The target was RelE, an addiction module toxin from the Parcubacteria group, and the sequence used may represent one domain of the protein. Its binding site consisted mainly of helical residues near the N-terminus, together with an adjacent strand. The binder was a 119-residue nanobody (VHH), numbered here sequentially along its chain.

Target sequence: MRVLYSSRFLQSFGKLPVKIQDEFRRREDIFRRNPFDPILKTHKLKDRSDWAFLVTYEIRVIFIFRKDLFRFLDIGDHSIYRNK

Starting nanobody sequence: QVQLVESGGGLVQAGGSLRLSCAASGITSSIDLMGWYRQAPGKERELVAGIIIGDGTTYYADSVKGRFTISRDNAKNTVYLQMNSLKPEDTAVYYCAAIVTLRGERTYWGQGTQVTVSS

Here is the predicted structure of the unmutated complex.
């Protein structure tokens, strides 16, 4: 599995509280083993081409993928759905 | 592994300026972000400024926007924080951070440098 991070993702990630950054690392480890692990709540977004998984109750990652190449597009609260 | 060495902290009067430096060494090719965080007594460590290594995009906390500037030496793994129009509320320990998002990696922190702004 290869993961690429967009510039928008990296900017949003850097602005998150440090403890949420740390939780993302734990969730990404799970994601790399199985993107569809039930704890992640991974789902395709309605009427969109991108997917989401949860980092915390309030923080998610939106992403796209083909085969084993994943692109993380943004991270944050529900407002990131409006910034696409 | 990444080692970070900060310098440039100190005591300055309100309205003054300081420039912080952070030199990264070791295995630095996987660093995605470099930046500065600060921690005042009794508060959580918070973002000050960051720079995306791959494209040079900078970002700032709202509290420092227009007063602080982050920059990077293109030839070296060194970032700078130019702090102008300093206020007493900027008093904190400033930490350089190197953020690696590669699998199994972590954020690397400097030891911190004290910035004290007197009125």

All structures and outcomes here are computed predictions, and none was checked by experiment.

At the start, the nanobody's CDR1 rested on RelE's Leu10, while CDR2 covered the helical stretch from Ser7 to Lys15. CDR3 reached the target's Tyr5, Phe13, Arg25 and Arg32, and framework residues met its Gly14, Lys15, Val18 and Gln21. Each candidate carried one or more swaps in the nanobody and was compared with the parent sequence, the best design up to that point.

The first candidate, p.Asp55Leu in CDR2, was predicted to destabilize the complex severely. Asp55 had formed a hydrogen bond with RelE's Ser7, which a leucine side chain cannot do. No reliable binding pose emerged, suggesting that this position needed a polar partner for the serine.

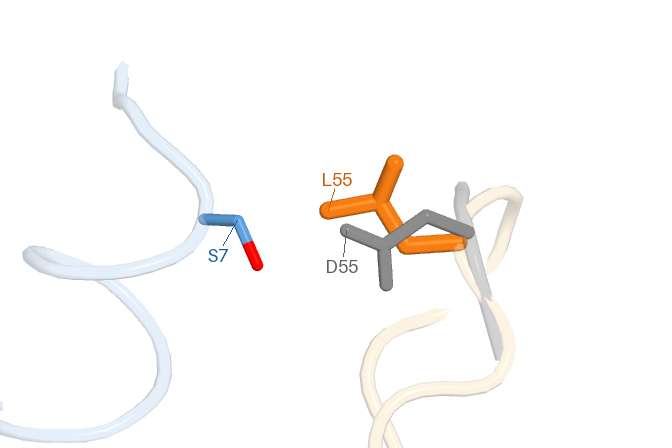
The p.Asp55Leu swap overlaid on the parent's pose near RelE's Ser7, with the old side chain gray, the new one orange and target residues blue. Dashes in these pictures mark polar contacts in a single prediction; only those that persist from model to model count as bonds in the text.

In CDR3, p.Thr101Ala left predicted stability essentially unchanged. Like threonine, alanine packed against the target's Tyr5 and hydrogen-bonded to it through the backbone. The threonine hydroxyl therefore seemed dispensable, but with no gain the parent sequence was kept.

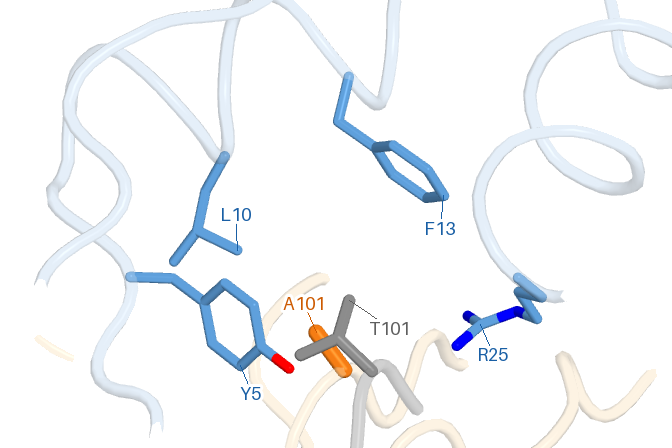
The p.Thr101Ala swap beside RelE's Tyr5, Leu10, Phe13 and Arg25.

Combining p.Tyr59Gln, p.Ile99Tyr and p.Thr101Ile was predicted to destabilize the complex. In CDR2, Gln59 gained a hydrogen bond to the backbone of RelE's Gln11 but lost the tyrosine's packing on Gly14. In CDR3, Tyr99 added packing and a hydrogen bond with the target's Gln21, and Ile101 extended to its Phe13. These added contacts did not explain the setback, and no single swap could be blamed.

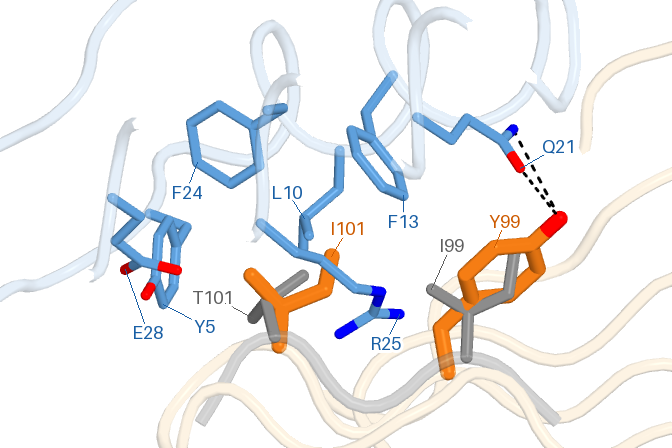
The p.Thr101Ile and p.Ile99Tyr swaps among target residues including Tyr5, Phe13 and Gln21.

A large predicted destabilization followed p.Leu33Trp, p.Thr101Asn and p.Arg106Trp, which left no dependable pose. In the parent, CDR1's Leu33 had packed on RelE's Leu10, Thr101 had lain against its Tyr5, and CDR3's Arg106 had only grazed its Arg25. The bulky tryptophans may have been hard to accommodate, though their effects were not separated.

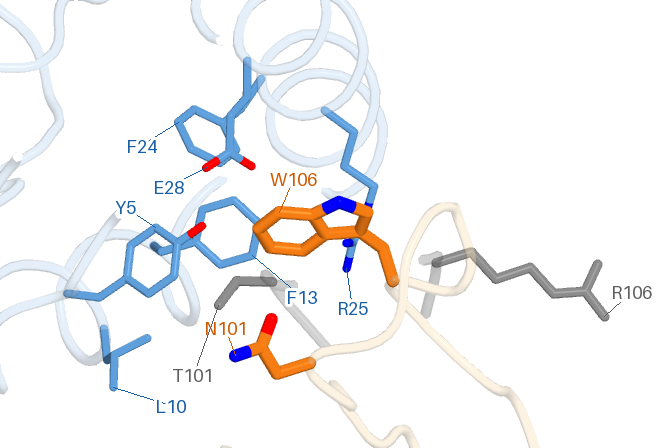
The p.Arg106Trp and p.Thr101Asn swaps overlaid on the parent's pose near RelE's Tyr5, Phe13 and Arg25.

The candidate with p.Thr57Leu, p.Ile99Ser and p.Arg106Trp was also predicted to destabilize the complex greatly, and it could not be placed with confidence. Thr57 in CDR2 had sat at the edge of the target's Ser7 and Gln11, and Arg106 had made little contact. Ile99 had packed on RelE's Phe13, so a small polar serine may have removed useful hydrophobic cover, although either other swap could have contributed.

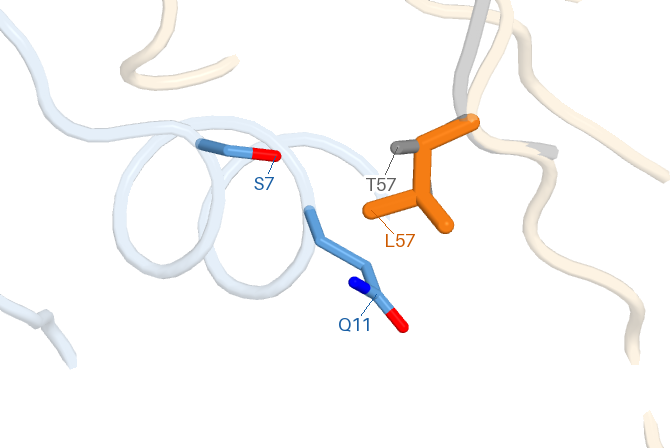
The p.Thr57Leu swap overlaid on the parent's pose beside RelE's Ser7 and Gln11.

With p.Asp32Val in CDR1, the complex was predicted to be about as stable as before. Valine packed on the target's Leu10 as aspartate had, while the backbone hydrogen bond from the nanobody's Val100 to RelE's Arg25 disappeared. A more hydrophobic neighbor for Leu10 brought no net benefit.

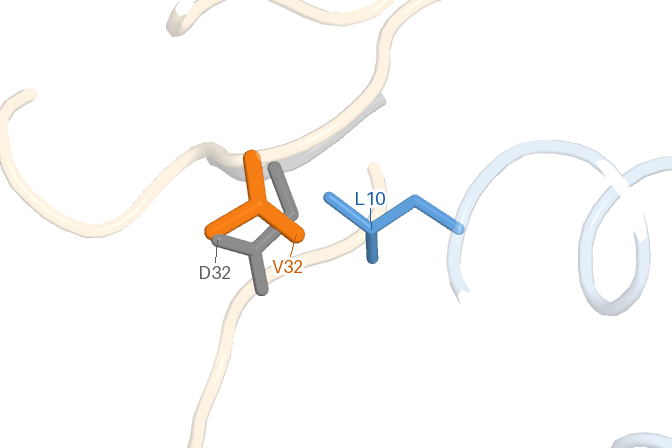
The p.Asp32Val swap next to RelE's Leu10.

Together, p.Asp32Asn, p.Glu105Arg and p.Arg106Asp had little predicted effect on stability. Asn32 only brushed the target's Tyr5 and Leu10. In CDR3, Arg105 formed a salt bridge with RelE's Asp29 in place of the glutamate's backbone hydrogen bond to Arg25, and position 106 remained peripheral. Gains and losses may have cancelled, and the parent stayed in place.

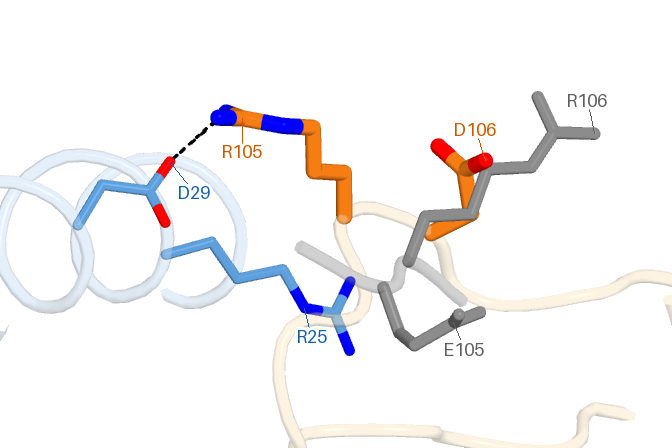
The p.Glu105Arg and p.Arg106Asp swaps near RelE's Arg25 and Asp29.

Introducing p.Leu33Thr, p.Val100Asp and p.Thr107Asp was predicted to destabilize the complex sharply, with no credible pose. The nanobody's Val100 and Thr107 had both hydrogen-bonded to RelE's Arg25. Aspartates might seem suited to an arginine, but the target's Asp22 was also nearby, and burying charge is costly. Threonine at 33 also offered less hydrophobic surface to the target's Leu10, so the cause remained uncertain.

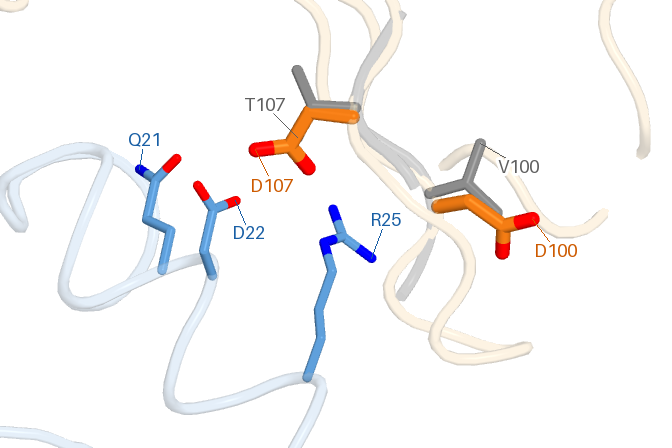
The p.Thr107Asp and p.Val100Asp swaps overlaid on the parent's pose near RelE's Gln21, Asp22 and Arg25.

The CDR2 swap p.Ile52Val was predicted to stabilize the complex. Isoleucine had packed on RelE's Ser7, Leu10 and Gln11, whereas valine, one carbon smaller, retained only the Leu10 contact. Reduced contact does not itself explain a gain, but the smaller side chain may have let the loop settle more comfortably against the helix. This candidate became the parent sequence.

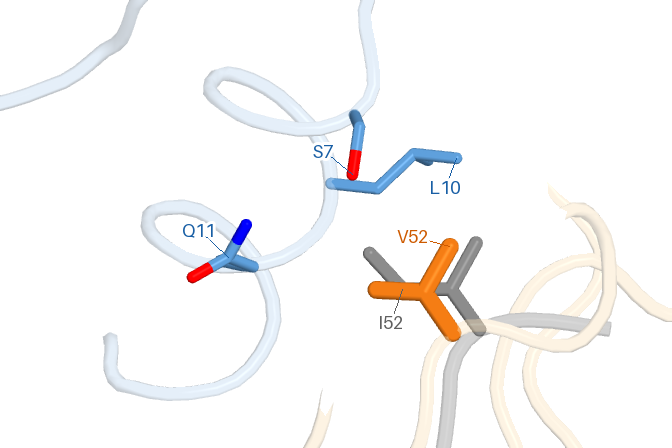
The p.Ile52Val swap facing RelE's Ser7, Leu10 and Gln11.

On that background, p.Arg103Ile in CDR3 was predicted to destabilize the complex. Both residues packed on the target's Arg32, so the contacts offered no clear explanation. Removing a positive charge beside another might have been expected to help, but a branched hydrophobic residue may have suited this loop position poorly.

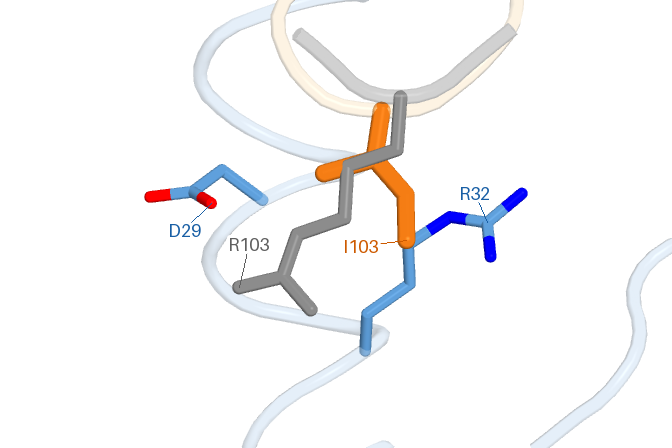
The p.Arg103Ile swap near RelE's Asp29 and Arg32.

Tested alone, p.Leu33Tyr was predicted to destabilize the complex drastically. Leucine's packing against RelE's Leu10 gave way to a model with no trustworthy pose. The space beside the target helix probably fitted a medium aliphatic side chain much better than a long aromatic one with a polar tip.

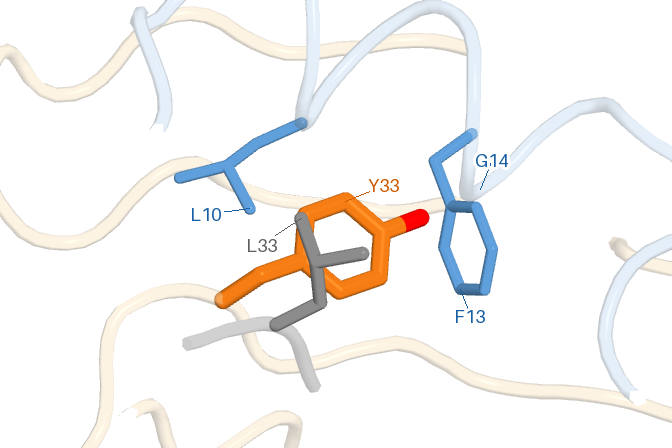
The p.Leu33Tyr swap beside RelE's Leu10, Phe13 and Gly14.

For p.Asp32Asn, p.Tyr59Val and p.Arg103Tyr, the prediction was a strongly destabilized complex without a well-defined pose. The original residues had packed, respectively, on the target's Leu10, its Gln11–Lys15 stretch and its Arg32. Asn32 had been tolerated earlier, which cast more suspicion on the other swaps. Valine, in particular, could hardly span the helix as the tyrosine ring had.

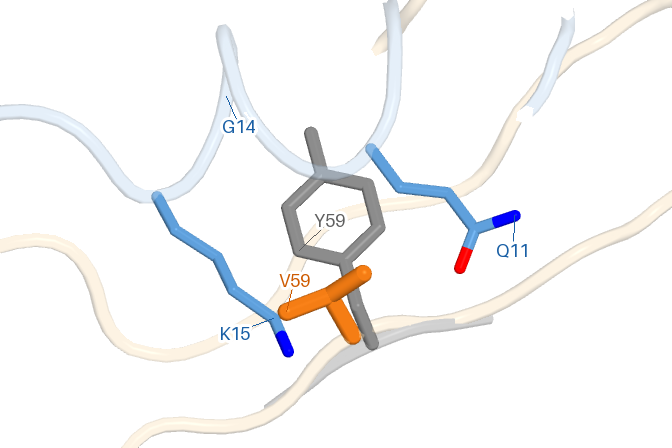
The p.Tyr59Val swap overlaid on the parent's pose by RelE's Gln11, Gly14 and Lys15.

The CDR3 swaps p.Val100Gly, p.Thr101Asn and p.Glu105Leu were together predicted to stabilize the complex. In this parent, Glu105 had made only marginal contact with RelE's Arg25. Leu105 instead packed against the target's aromatic Tyr5, Phe13 and Phe24 and made a backbone hydrogen bond to Glu28. Asn101 stayed against Tyr5 and hydrogen-bonded to the backbone of RelE's Val3.

Meanwhile, Gly100 gave up the valine's backbone bond to the target's Arg25, and the nanobody's Arg103 stopped packing on Arg32. Glycine's flexibility may have allowed the loop to rearrange and bury leucine in the aromatic patch, but no swap was tested separately. All three passed into the new parent sequence.

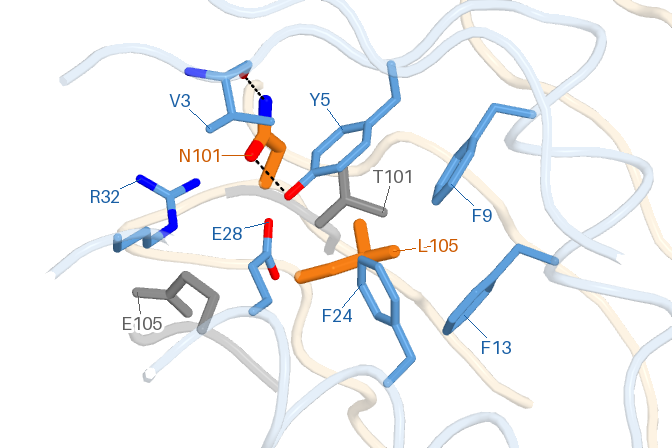
The p.Glu105Leu and p.Thr101Asn swaps, with the previous nanobody overlaid on the new pose, near RelE's Val3, Tyr5, Phe13, Phe24 and Glu28.

Next, p.Arg103Gly made no appreciable difference to predicted stability. Neither residue did more than skim the target's Arg32, although the nanobody's Asn101 gained a hydrogen bond to it. In the altered loop, the side chain at 103 appeared to matter little, and arginine was retained.

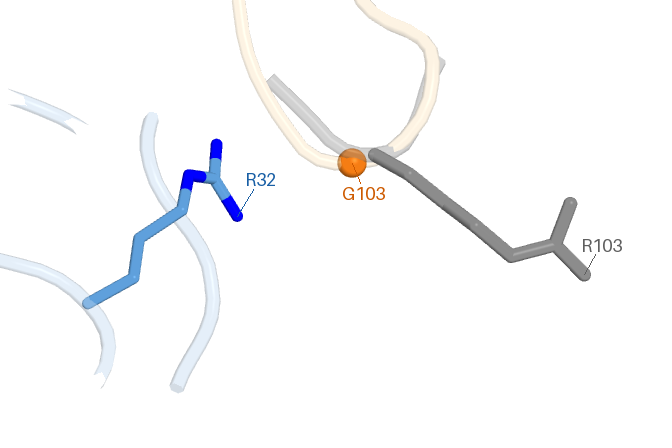
The p.Arg103Gly swap near RelE's Arg32.

The candidate p.Leu105Ile was predicted neither to stabilize nor to destabilize the complex. Isoleucine preserved the packing on RelE's Tyr5, Phe13 and Phe24 and made backbone hydrogen bonds to Tyr5 and Glu28. The aromatic patch apparently accepted either aliphatic shape, and leucine stayed.

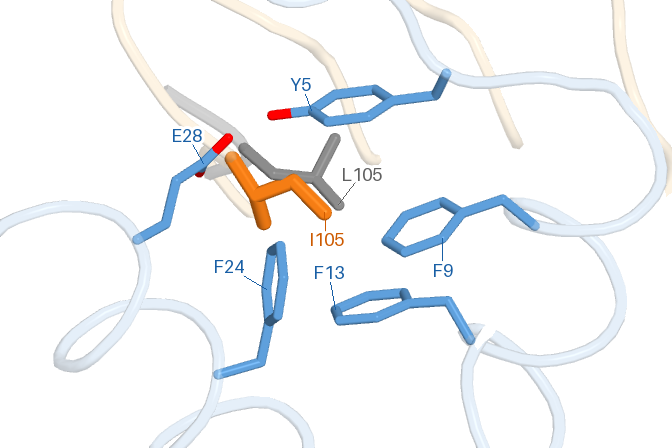
The p.Leu105Ile swap among RelE's Tyr5, Phe9, Phe13, Phe24 and Glu28.

A candidate bearing p.Leu33Phe, p.Thr57Ser and p.Asn101Ala was predicted to destabilize the complex heavily. Phe33 reached the target's Gln11 as well as Leu10, and Ser57 traded packing on Gln11 for hydrogen bonds to Ser7 and Gln11. Ala101 lost the bond to RelE's Val3. Elsewhere, the nanobody's Val52 gained contact with Ser7, but its Tyr37 lost packing on Val18 and its Tyr59 on Gln11 and Gly14. The ring at 33 may have displaced the nanobody along the helix, consistent with the tyrosine result, though this swap was not isolated.

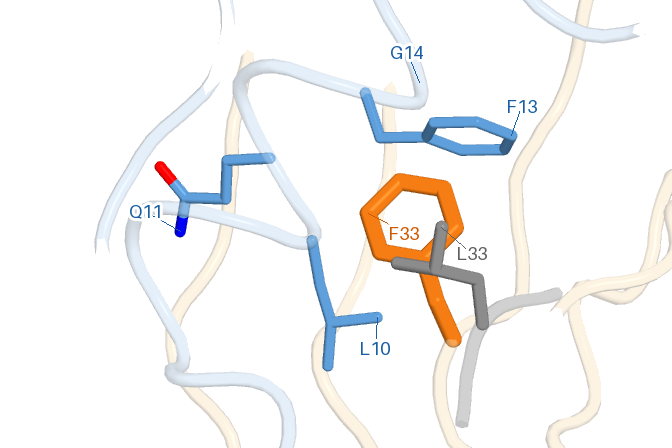
The p.Leu33Phe swap beside RelE's Leu10, Gln11, Phe13 and Gly14.

Predicted stability held roughly steady with p.Tyr59His. Histidine still packed on the target's Gln11 and Lys15 but no longer on Gly14, while the nanobody's Val52 picked up contact with Ser7. A smaller flat ring seemed an adequate substitute, though it gave no reason to replace tyrosine.

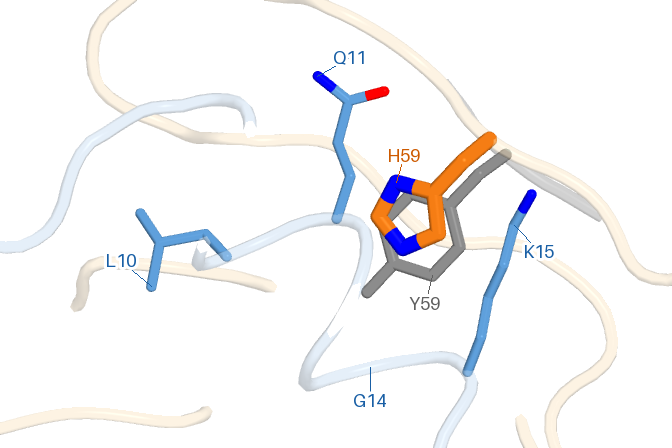
The p.Tyr59His swap facing RelE's Leu10, Gln11, Gly14 and Lys15.

The swap p.Ile99Phe was predicted to stabilize the complex. Phenylalanine kept isoleucine's packing on RelE's Phe13 and extended to Gln21, and the nanobody's Val52 gained packing on Ser7. The broader ring probably filled this space more completely. Tyrosine had reached the same residues in an unfavorable candidate, but with other swaps and a different parent. Phe99 was carried forward.

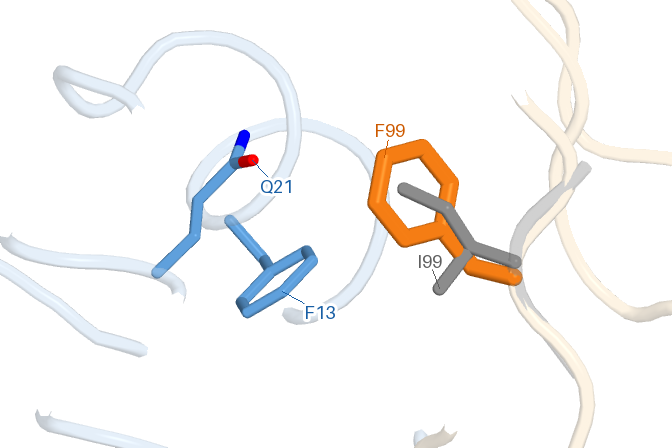
The p.Ile99Phe swap beside RelE's Phe13 and Gln21.

Applying p.Val52Ile, p.Phe99Ile and p.Arg103Gly was predicted to destabilize the complex. Ile52 contacted the target's Gln11 instead of Ser7, Ile99 no longer reached Gln21, and Gly103 remained peripheral. The nanobody's Leu105 lost a backbone hydrogen bond to RelE's Tyr5, while its framework Glu44 gained a salt bridge with Lys19. Since Gly103 had been neutral alone, undoing two favorable swaps was the likely cause.

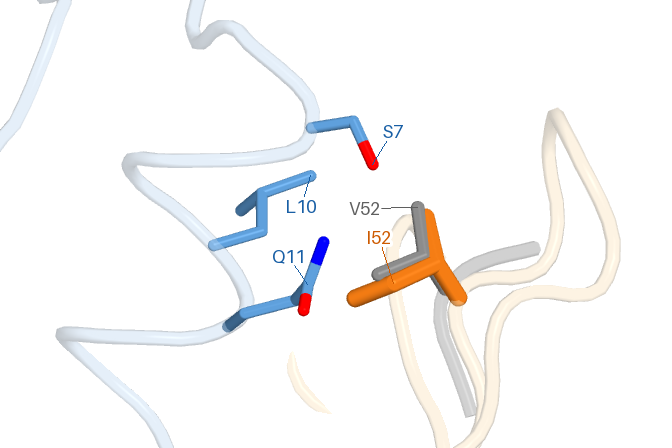
The p.Val52Ile swap near RelE's Ser7, Leu10 and Gln11.

The best design overall carried p.Ile52Val, p.Ile99Phe, p.Val100Gly, p.Thr101Asn and p.Glu105Leu. It was predicted to form a far more stable complex than the starting nanobody, with a confidently modelled interface.

Final nanobody sequence: QVQLVESGGGLVQAGGSLRLSCAASGITSSIDLMGWYRQAPGKERELVAGIVIGDGTTYYADSVKGRFTISRDNAKNTVYLQMNSLKPEDTAVYYCAAFGNLRGLRTYWGQGTQVTVSS

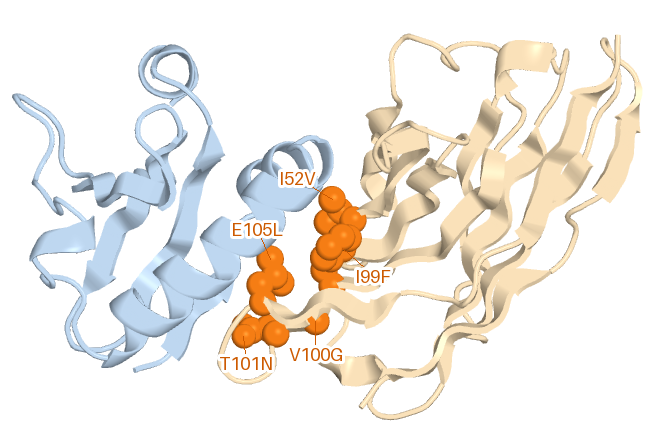
The whole final complex, with RelE pale blue, the nanobody pale orange and side chains that differ from the start shown as orange spheres.

Against this target, the predictions favored well-fitted hydrophobic side chains supported by polar contacts. In CDR3, they favored phenylalanine at 99 against RelE's Phe13 and Gln21. They also favored leucine or isoleucine at 105 against its Tyr5, Phe13 and Phe24, in a loop containing Gly100 and Asn101. The nanobody's Arg106 ended up in a salt bridge with the target's Asp29, though its contribution was never isolated.

Around RelE's Leu10, the preferred residues were leucine at 33 and a compact valine at 52. Aspartate at 55 supplied a hydrogen bond to the target's Ser7, and a flat tyrosine or histidine ring at 59 covered its Gln11 and Lys15. The framework's Tyr37, Leu47 and Trp109 completed the interface but were never varied.

The predictions argued against leucine at 55, isoleucine at 103 in the original loop, and tyrosine at 33, where every other replacement also appeared in a strongly destabilizing candidate. Overall, they favored adding bulk at the target's aromatic patch while keeping side chains modest around its Leu10.